Engineer: The target is a DUF6156 family protein from Gammaproteobacteria.

Target sequence: MNQEPSLIRRHFVSYSGIKLPLKLVNELTEDGLHNRNTFYRGYFDDQDRLLICQKIVYGEVESEHRYRYDDSGALRHVLIIEDDEERELEF

Starting minibinder: SEEALAEIAREEEEDAAANEKAGKKLNRRAVARVSRRIMRKMRKAGVSPEVVRLWRSLLKNVDSPVAMKKIVRKFREFLAAVRAAQ

Folding the sequences together gives this model.
């Protein structure tokens, strides 16, 4: 994965709903991460759009979503990476 | 696609619930999932069966979340070294 210098990394307990992009909820500070074995790591652009979402289990990325949006901000593509398999969703 | 998204959401909710209170306890289902991914990554990278067995034994004997996180960190260093040599 090629991470852009302007991406903002944030951590969350979980997500809500069944839609993509995942709505990450219950943001964690670094202290909150210390006591958790499973959490979500999100990389956001400067427009607060989620670009990369990773589920972390014991320090291992268990799954990853990569989101692309069109000029209007609508989600157009999701790449799902899990167990070395990739799946794509188009919108 | 909606069914695939629902399945993903359901699986994530189950894992989150199981792990939320267990920051100090080892979640054996999660260890098994991580271990399986680690084994797969080694085999895909061409790591010898002998070395794979050593890592499997280490993961089999893990007994705490701290130890598990340490093992995963060491594995990532190992795998990076293997890939750099290719």
């Amino acid at each position: 994965m090629n991470q852009e210098p302007s991406l903002i990394r944030r951590h969350f307990v979980s997500y809500s709903g069944i839609k993509l992009p995942l709505k990450l909820v219950n943001e964690l500070t670094e202290d909150g991460l210390h006591n958790r074995n499973t959490f979500y790591r999100g990389y956001f652009d400067d427009q607060d759009r989620l670009l990369i979402c990773q589920k972390i289990v014991y320090g291992e990325v268990e799954s990853e979503h990569r989101y692309r949006y069109d000029d209007s901000g609508a989600l157009r593509h999701v790449l799902i990476i899990e167990d070395d398999e990739e799946r794509e969703l188009e919108f | 696609s909606e069914e695939a998204l629902a399945e993903i959401a359901r699986e994530e909710e189950e894992d989150a619930a199981a792990n939320e209170k267990a920051g100090k306890k080892l979640n054996r289902r999660a260890v098994a999932r991580v271990s399986r991914r680690i084994m797969r990554k080694m085999r895909k990278a061409g790591v010898s069966p002998e070395v794979v067995r050593l890592w499997r034994s280490l993961l089999k004997n893990v007994d705490s979340p701290v130890a598990m996180k340490k093992i995963v960190r060491k594995f990532r260093e190992f795998l990076a070294a293997v890939r750099a040599a290719q």

Analyst: Every structure here, and every verdict on whether a change helps binding, is computed rather than measured.

Engineer: The first step changes the binder's L to I at position 5, in helix 1, and K to E at 69, in helix 4. L5 rests on target L20, while K69 hydrogen-bonds to target R36 and N37 and lies against Y58. What happens?

Analyst: Predicted binding is weaker. I5 finds no stable partner, and E69 keeps only target Y58. Either the lost hydrophobic contact or the lost hydrogen bonds could be responsible.

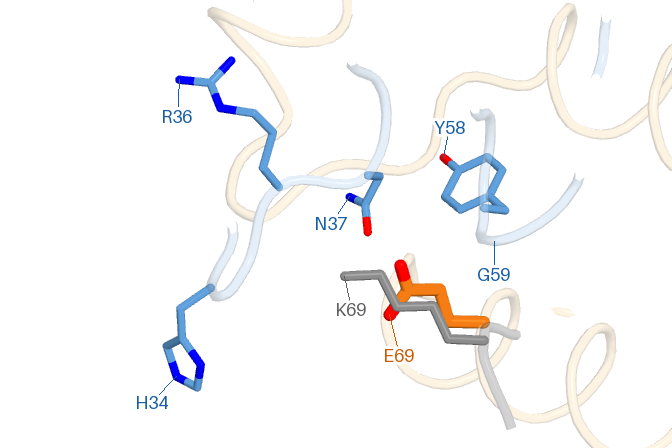
K to E at 69 near target R36, N37 and Y58, with old side chains gray, new ones orange and target residues blue. Only one of the repeated predictions is pictured each time, with dashes for its possible hydrogen bonds; the text counts only contacts that most of the models share.

Engineer: Next come E to P at 20, K to E at 24 and N to Y at 27. E20 grazes target R36, K24 has no regular partner, and N27 makes a backbone hydrogen bond with target Y58.

Analyst: That scores far below the baseline, with no reliable bound arrangement to inspect. Proline may disrupt helix 1, but the loop substitutions could also matter.

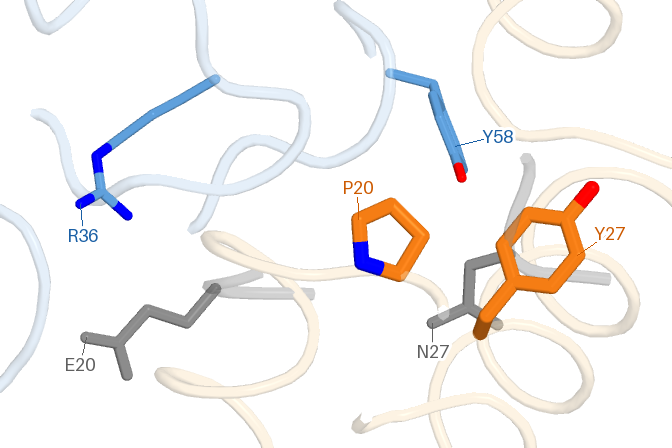
N to Y at 27 and E to P at 20, with target R36 and Y58.

Engineer: What about D to A at 15 with V to E at 34? D15 forms a salt bridge with target K55, and V34, in helix 2, sits on target V57 and E60.

Analyst: A large predicted loss, and the binder cannot be placed with confidence. Removing a salt bridge and pushing a carboxylate toward target E60 are both plausible causes.

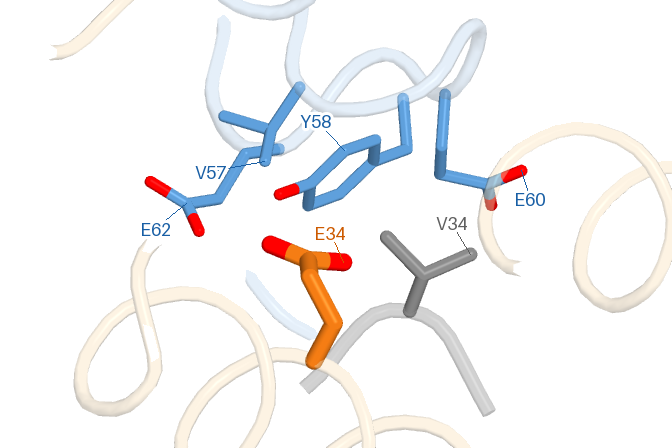
V to E at 34, with target V57, Y58, E60 and E62.

Engineer: Now K to R at 44, which brushes target D84, joins K to E at 69, the lysine bonded to target R36 and N37.

Analyst: The pair is predicted to weaken binding. R44 gains a salt bridge to target D84 and a hydrogen bond to the D83 backbone, but E69 again retains only Y58. Since both losses involving E69 shed the same hydrogen bonds, it is the likely culprit.

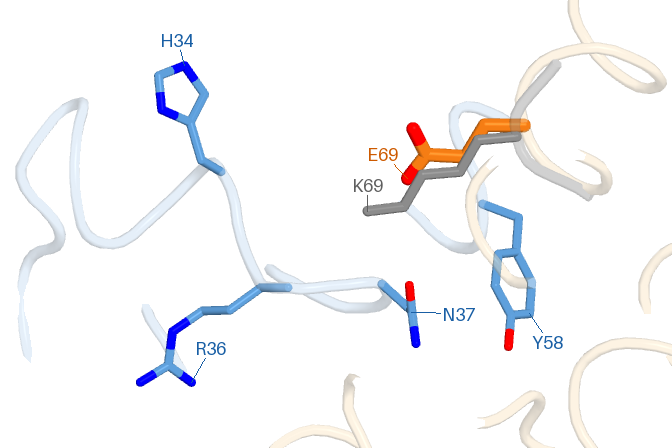
K to E at 69, with target H34, R36, N37 and Y58.

Engineer: Still on the starting design, take E to P at 3 and N to D at 19. E3 has no lasting target contact, and N19 hydrogen-bonds to target T38.

Analyst: This is a predicted gain, and it becomes the baseline. Neither new residue holds a steady contact, and binder L5 leaves target L20, so the contacts don't explain it.

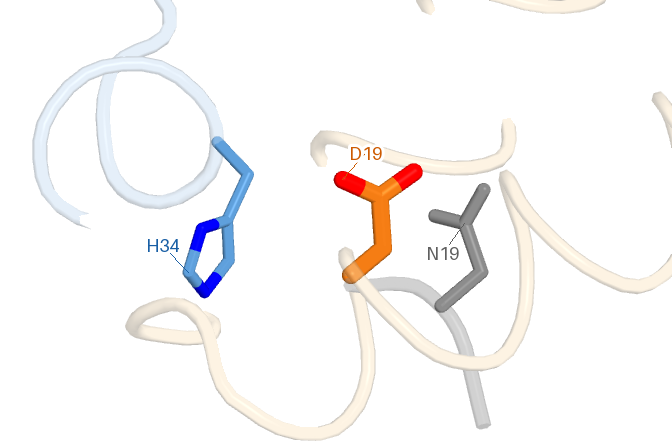
N to D at 19 with target H34, the old binder overlaid on the new pose.

Engineer: Then R to Y at 40 and K to Q at 69? R40 pairs with target D83, and K69 touches target N37 and Y58.

Analyst: Predicted binding is much weaker, and no dependable pose emerges. Both substitutions remove positive charge facing an acid-rich target, which may be the trouble.

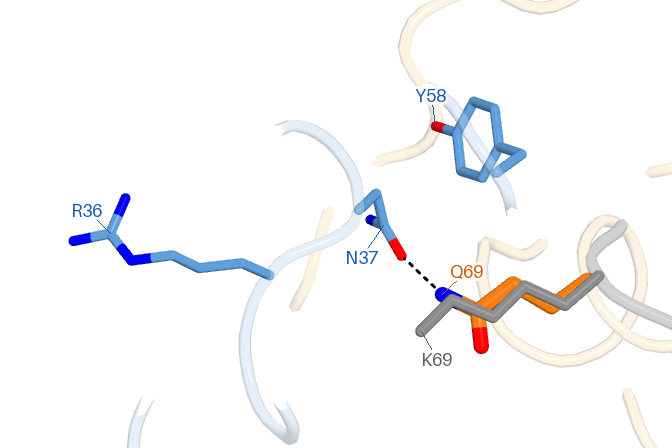
K to Q at 69, with target R36, N37 and Y58.

Engineer: This step has E to D at 11, R to H at 37 and L to R at 54. Only R37 engages the target consistently, through salt bridges to E60 and E62.

Analyst: It is expected to reduce affinity sharply. H37 hydrogen-bonds to target E60 and the V61 backbone but forms no salt bridge, and D11 and R54 stay unengaged. A mostly neutral histidine probably suits this acidic patch poorly, though R54 could also disturb the binder's fold.

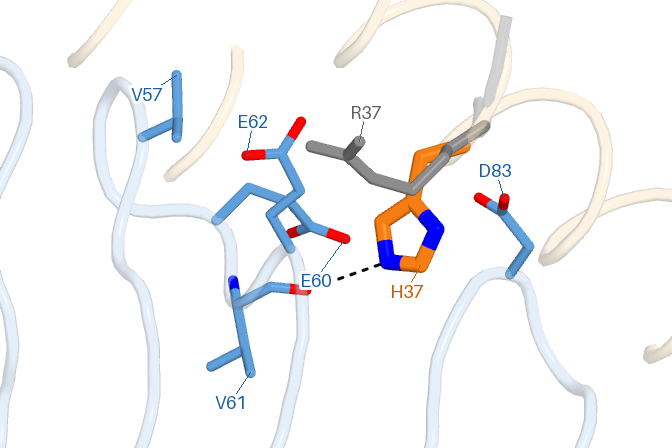
R to H at 37, with target E60, V61 and E62.

Engineer: How do E to Y at 11 and A to I at 16 fare? Neither old residue has a steady hold on the target.

Analyst: They score above the baseline, and both carry forward. Y11 lies against target Y15 and makes a backbone hydrogen bond with it, while I16 reaches target V13 and T38. Larger, less polar side chains plausibly bury more surface along helix 1.

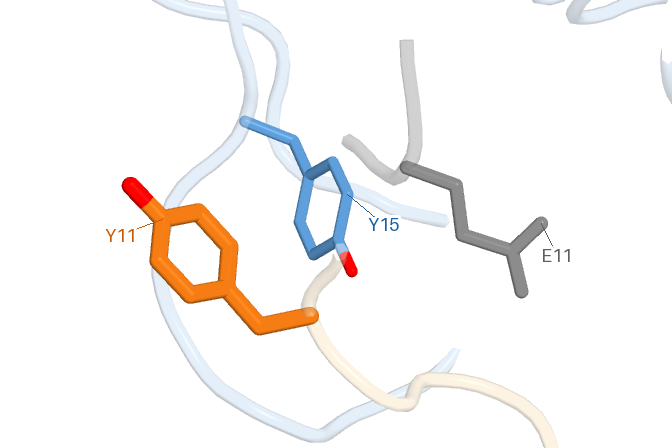
E to Y at 11 with target Y15, the old binder overlaid on the new pose.

Engineer: Next are I to Q at 8, E to D at 12 and R to K at 37. I8 touches target L20, I80 and L89. E12 bridges to target K55 but sits near E62 and E82, and R37 bridges to target E60, E62 and D83.

Analyst: The combination is predicted to strengthen binding and becomes the baseline. Q8 only skims the target. D12 keeps K55 and hydrogen-bonds to target Y15 and Y40, while K37 bonds to the target backbone at V61 and E62. The shorter aspartate may ease repulsion from nearby acids, but its contribution isn't isolated.

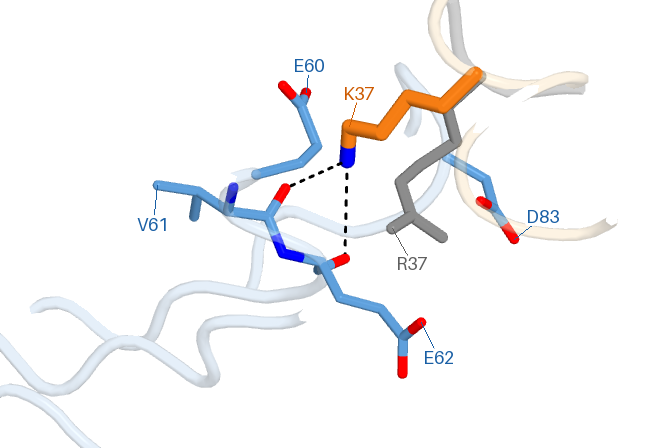
R to K at 37, with target E60, V61, E62 and D83.

Engineer: And E to Q at 2 with L to V at 5? E2 rests on target I18, and L5 on I18 and L20.

Analyst: A predicted loss. Q2 leaves I18 and just grazes target L89. V5 keeps both partners, though a smaller side chain may cover that hydrophobic patch less well.

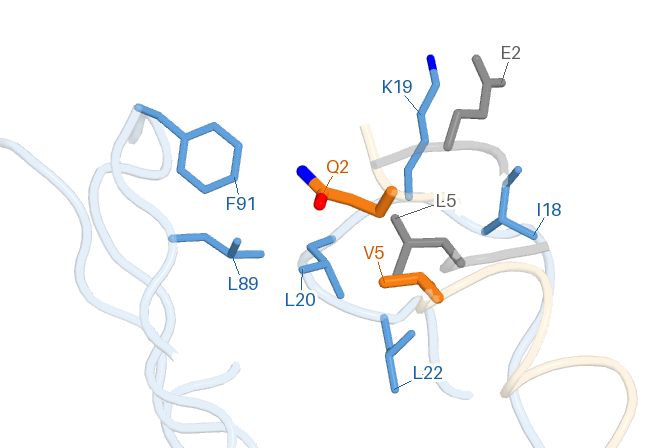
L to V at 5 and E to Q at 2, with target I18, L20 and L89.

Engineer: Consider Q to R at 8, R to Y at 33 and V to I at 72. Q8 skims target Y15 and E82, R33 bridges to target E62 while close to K55, and V72 sits on target G59 and E60.

Analyst: That falls far below the baseline in predicted binding. R8 gains salt bridges to target E62 and E82 but approaches K55, Y33 merely leans on E62, and I72 touches Y58 and E60. Binder K69 also loses its hydrogen bonds, so several causes are possible.

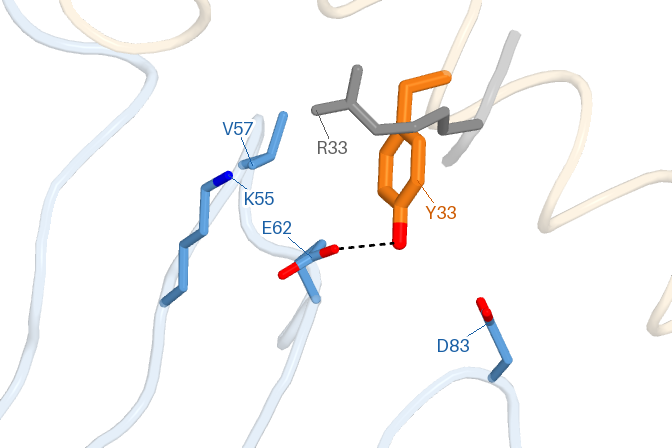
R to Y at 33, with target K55, V57 and E62.

Engineer: Suppose only R to Y at 33 and V to I at 72 are made, replacing the arginine on target E62 and the valine on G59 and E60.

Analyst: The predicted loss is again large, so R8 isn't needed for it. Y33 hydrogen-bonds to target E62, and I72 touches only Y58. A neutral hydroxyl may be a poor replacement for the salt bridge, though I72 remains a suspect.

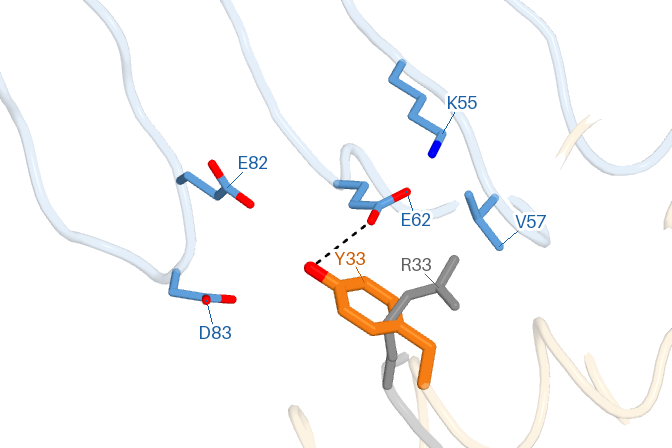
R to Y at 33, with target K55, E62 and E82.

Engineer: What of Q to N at 8 and A to Q at 30? Q8 is at the fringe of target Y15 and E82, and A30 lies against target Y58.

Analyst: They are expected to reduce affinity greatly. N8 hydrogen-bonds to target E82, and Q30 to T38 and Y58, yet binder A9, I16 and E20 lose contacts with target Y15, T38 and R36. Glutamine may be too bulky at 30, displacing helix 1.

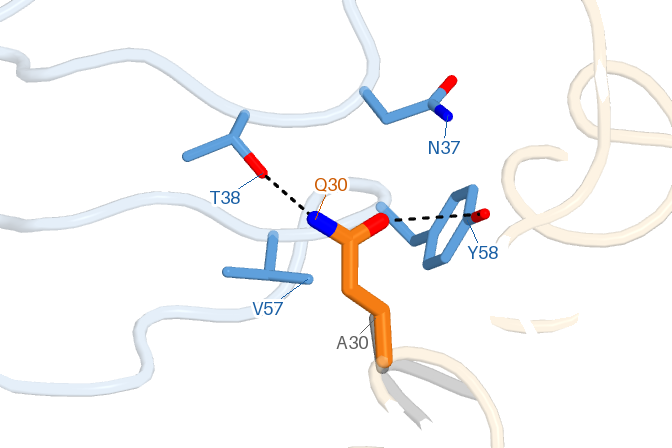
A to Q at 30, with target T38, V57 and Y58.

Engineer: Now E to N at 2 and E to R at 13. E2 touches target I18, and E13 has no regular partner.

Analyst: Predicted binding is stronger, making this the baseline. N2 hardly reaches I18, while R13 lies on target S16 and hydrogen-bonds to the backbone of Y15 and G17. Those bonds could help, as could removing negative charge from the binder.

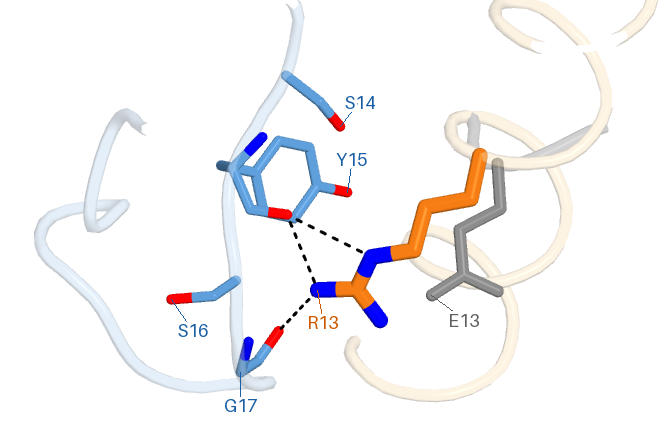
E to R at 13, with target Y15, S16 and G17.

Engineer: Take D to Q at 19 and R to W at 40. In this baseline D19 hydrogen-bonds to target N37 and T38, and R40 pairs with target D83.

Analyst: These are predicted to weaken binding considerably. Q19 touches T38 without the hydrogen bonds, and W40 rests on target D84 with no salt bridge. Both aromatic replacements at 40 accompany large losses, hinting that charge matters there, though neither comes alone.

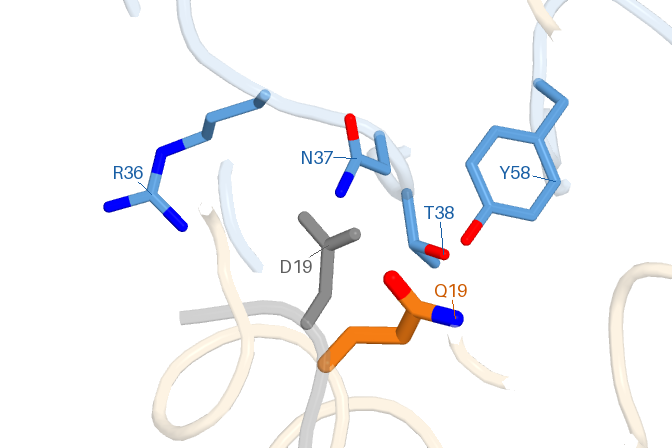
D to Q at 19, with target R36, N37 and T38.

Engineer: How about R to A at 13 with K to R at 41? R13 holds the target loop from Y15 to G17, and K41 bridges to target E60.

Analyst: Predicted binding is essentially unchanged, so the baseline stays. A13 loses the loop, while R41 bridges to both target E60 and D84. Either these effects offset each other, or R13's bonds matter less than they appear to.

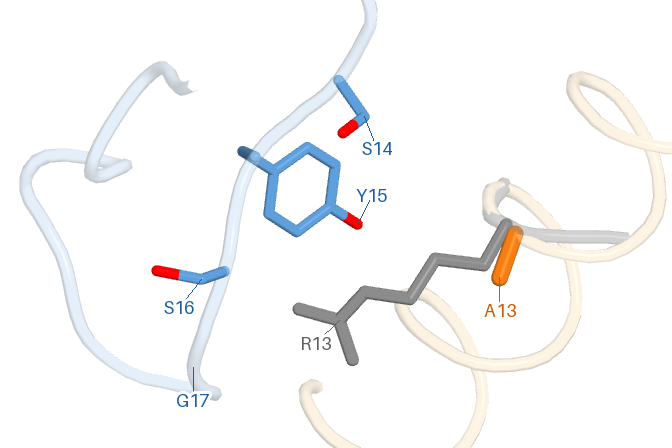
R to A at 13, with target Y15, S16 and G17.

Engineer: Next, L to Y at 5 and K to H at 41. L5 covers target I18 and L20, and K41 pairs with target E60.

Analyst: That scores below the baseline. Y5 touches target Y15, L20 and L22 and hydrogen-bonds to H65, but leaves I18. H41 scarcely reaches target E60 or D84, and binder I16 and D19 lose contacts. The missing salt bridge or a shifted helix 1 could account for it.

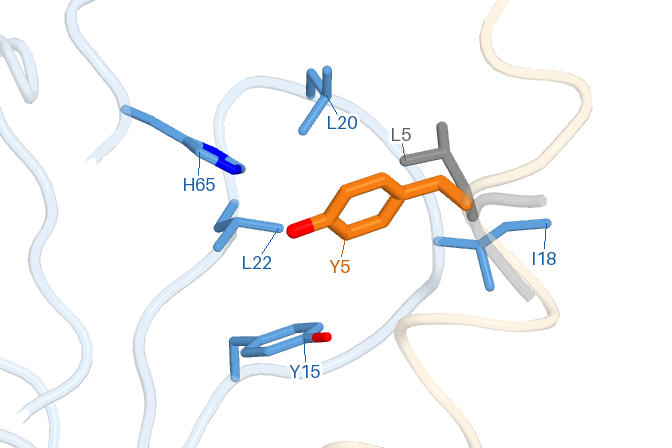
L to Y at 5, with target Y15, I18, L20, L22 and H65.

Engineer: And K to R at 37 with V to I at 72? K37 touches target E60 and the backbone of V61 and E62, and V72 lies across target Y58, G59 and E60.

Analyst: The prediction is about level, and neither substitution is kept. R37 forms salt bridges with target E60 and E62, while I72 touches only E60. Either basic residue seems to serve at 37. Isoleucine looks tolerable at 72, which points to Y33 in the earlier losses they share.

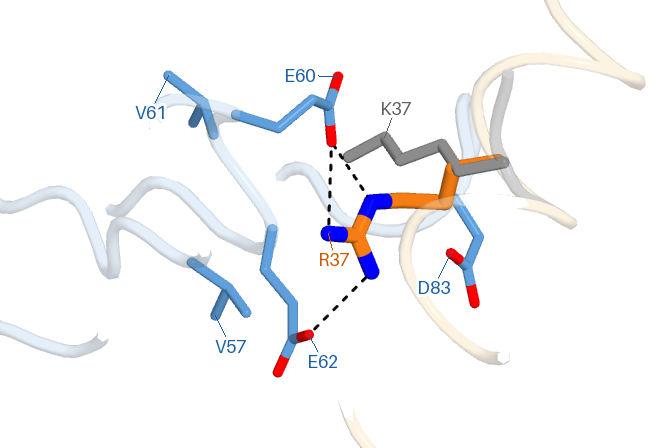
K to R at 37, with target E60, V61 and E62.

Engineer: Which design comes out best overall?

Analyst: The baseline set by E to N at 2 and E to R at 13. It also carries P3, Q8, Y11, D12, I16, D19 and K37. Its modelled interface is confident, and its predicted binding is far stronger than the starting design's.

Final sequence: SNPALAEQARYDREDIAADEKAGKKLNRRAVARVSRKIMRKMRKAGVSPEVVRLWRSLLKNVDSPVAMKKIVRKFREFLAAVRAAQ

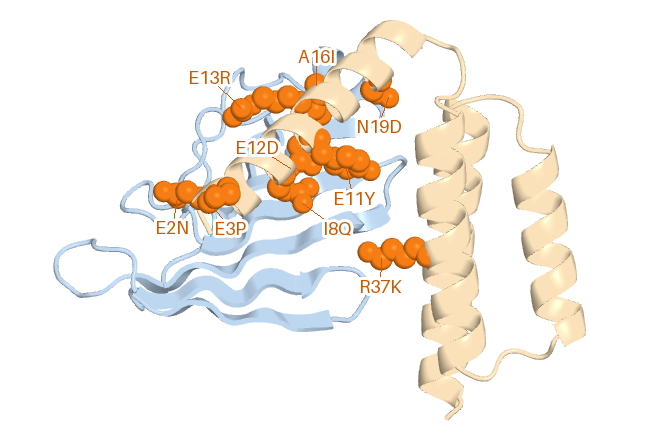
The final complex, with the target pale blue, the binder pale orange and side chains that differ from the start as orange spheres.

Engineer: So what does this target want from a binder?

Analyst: The predictions favor positive charge along helix 2, with binder R33, lysine or arginine at 37 and 41, and R40 facing target E60, E62 and D83. Beside them, small A30 and hydrophobic V31, V34, M68 and V72 cover the target from V57 to E60, while K69 bonds to target N37.

On helix 1, they favor leucine at 5 against target I18 and L20, short acids at 12 and 15 for target K55, isoleucine at 16 on target T38 and Y40, and aspartate at 19 for target N37 and T38.

They argue against aromatics or histidine in place of the basic residues, acids at 34 or 69, bulk at 30 and proline at 20. Because substitutions always come in groups, each single-position preference remains an inference.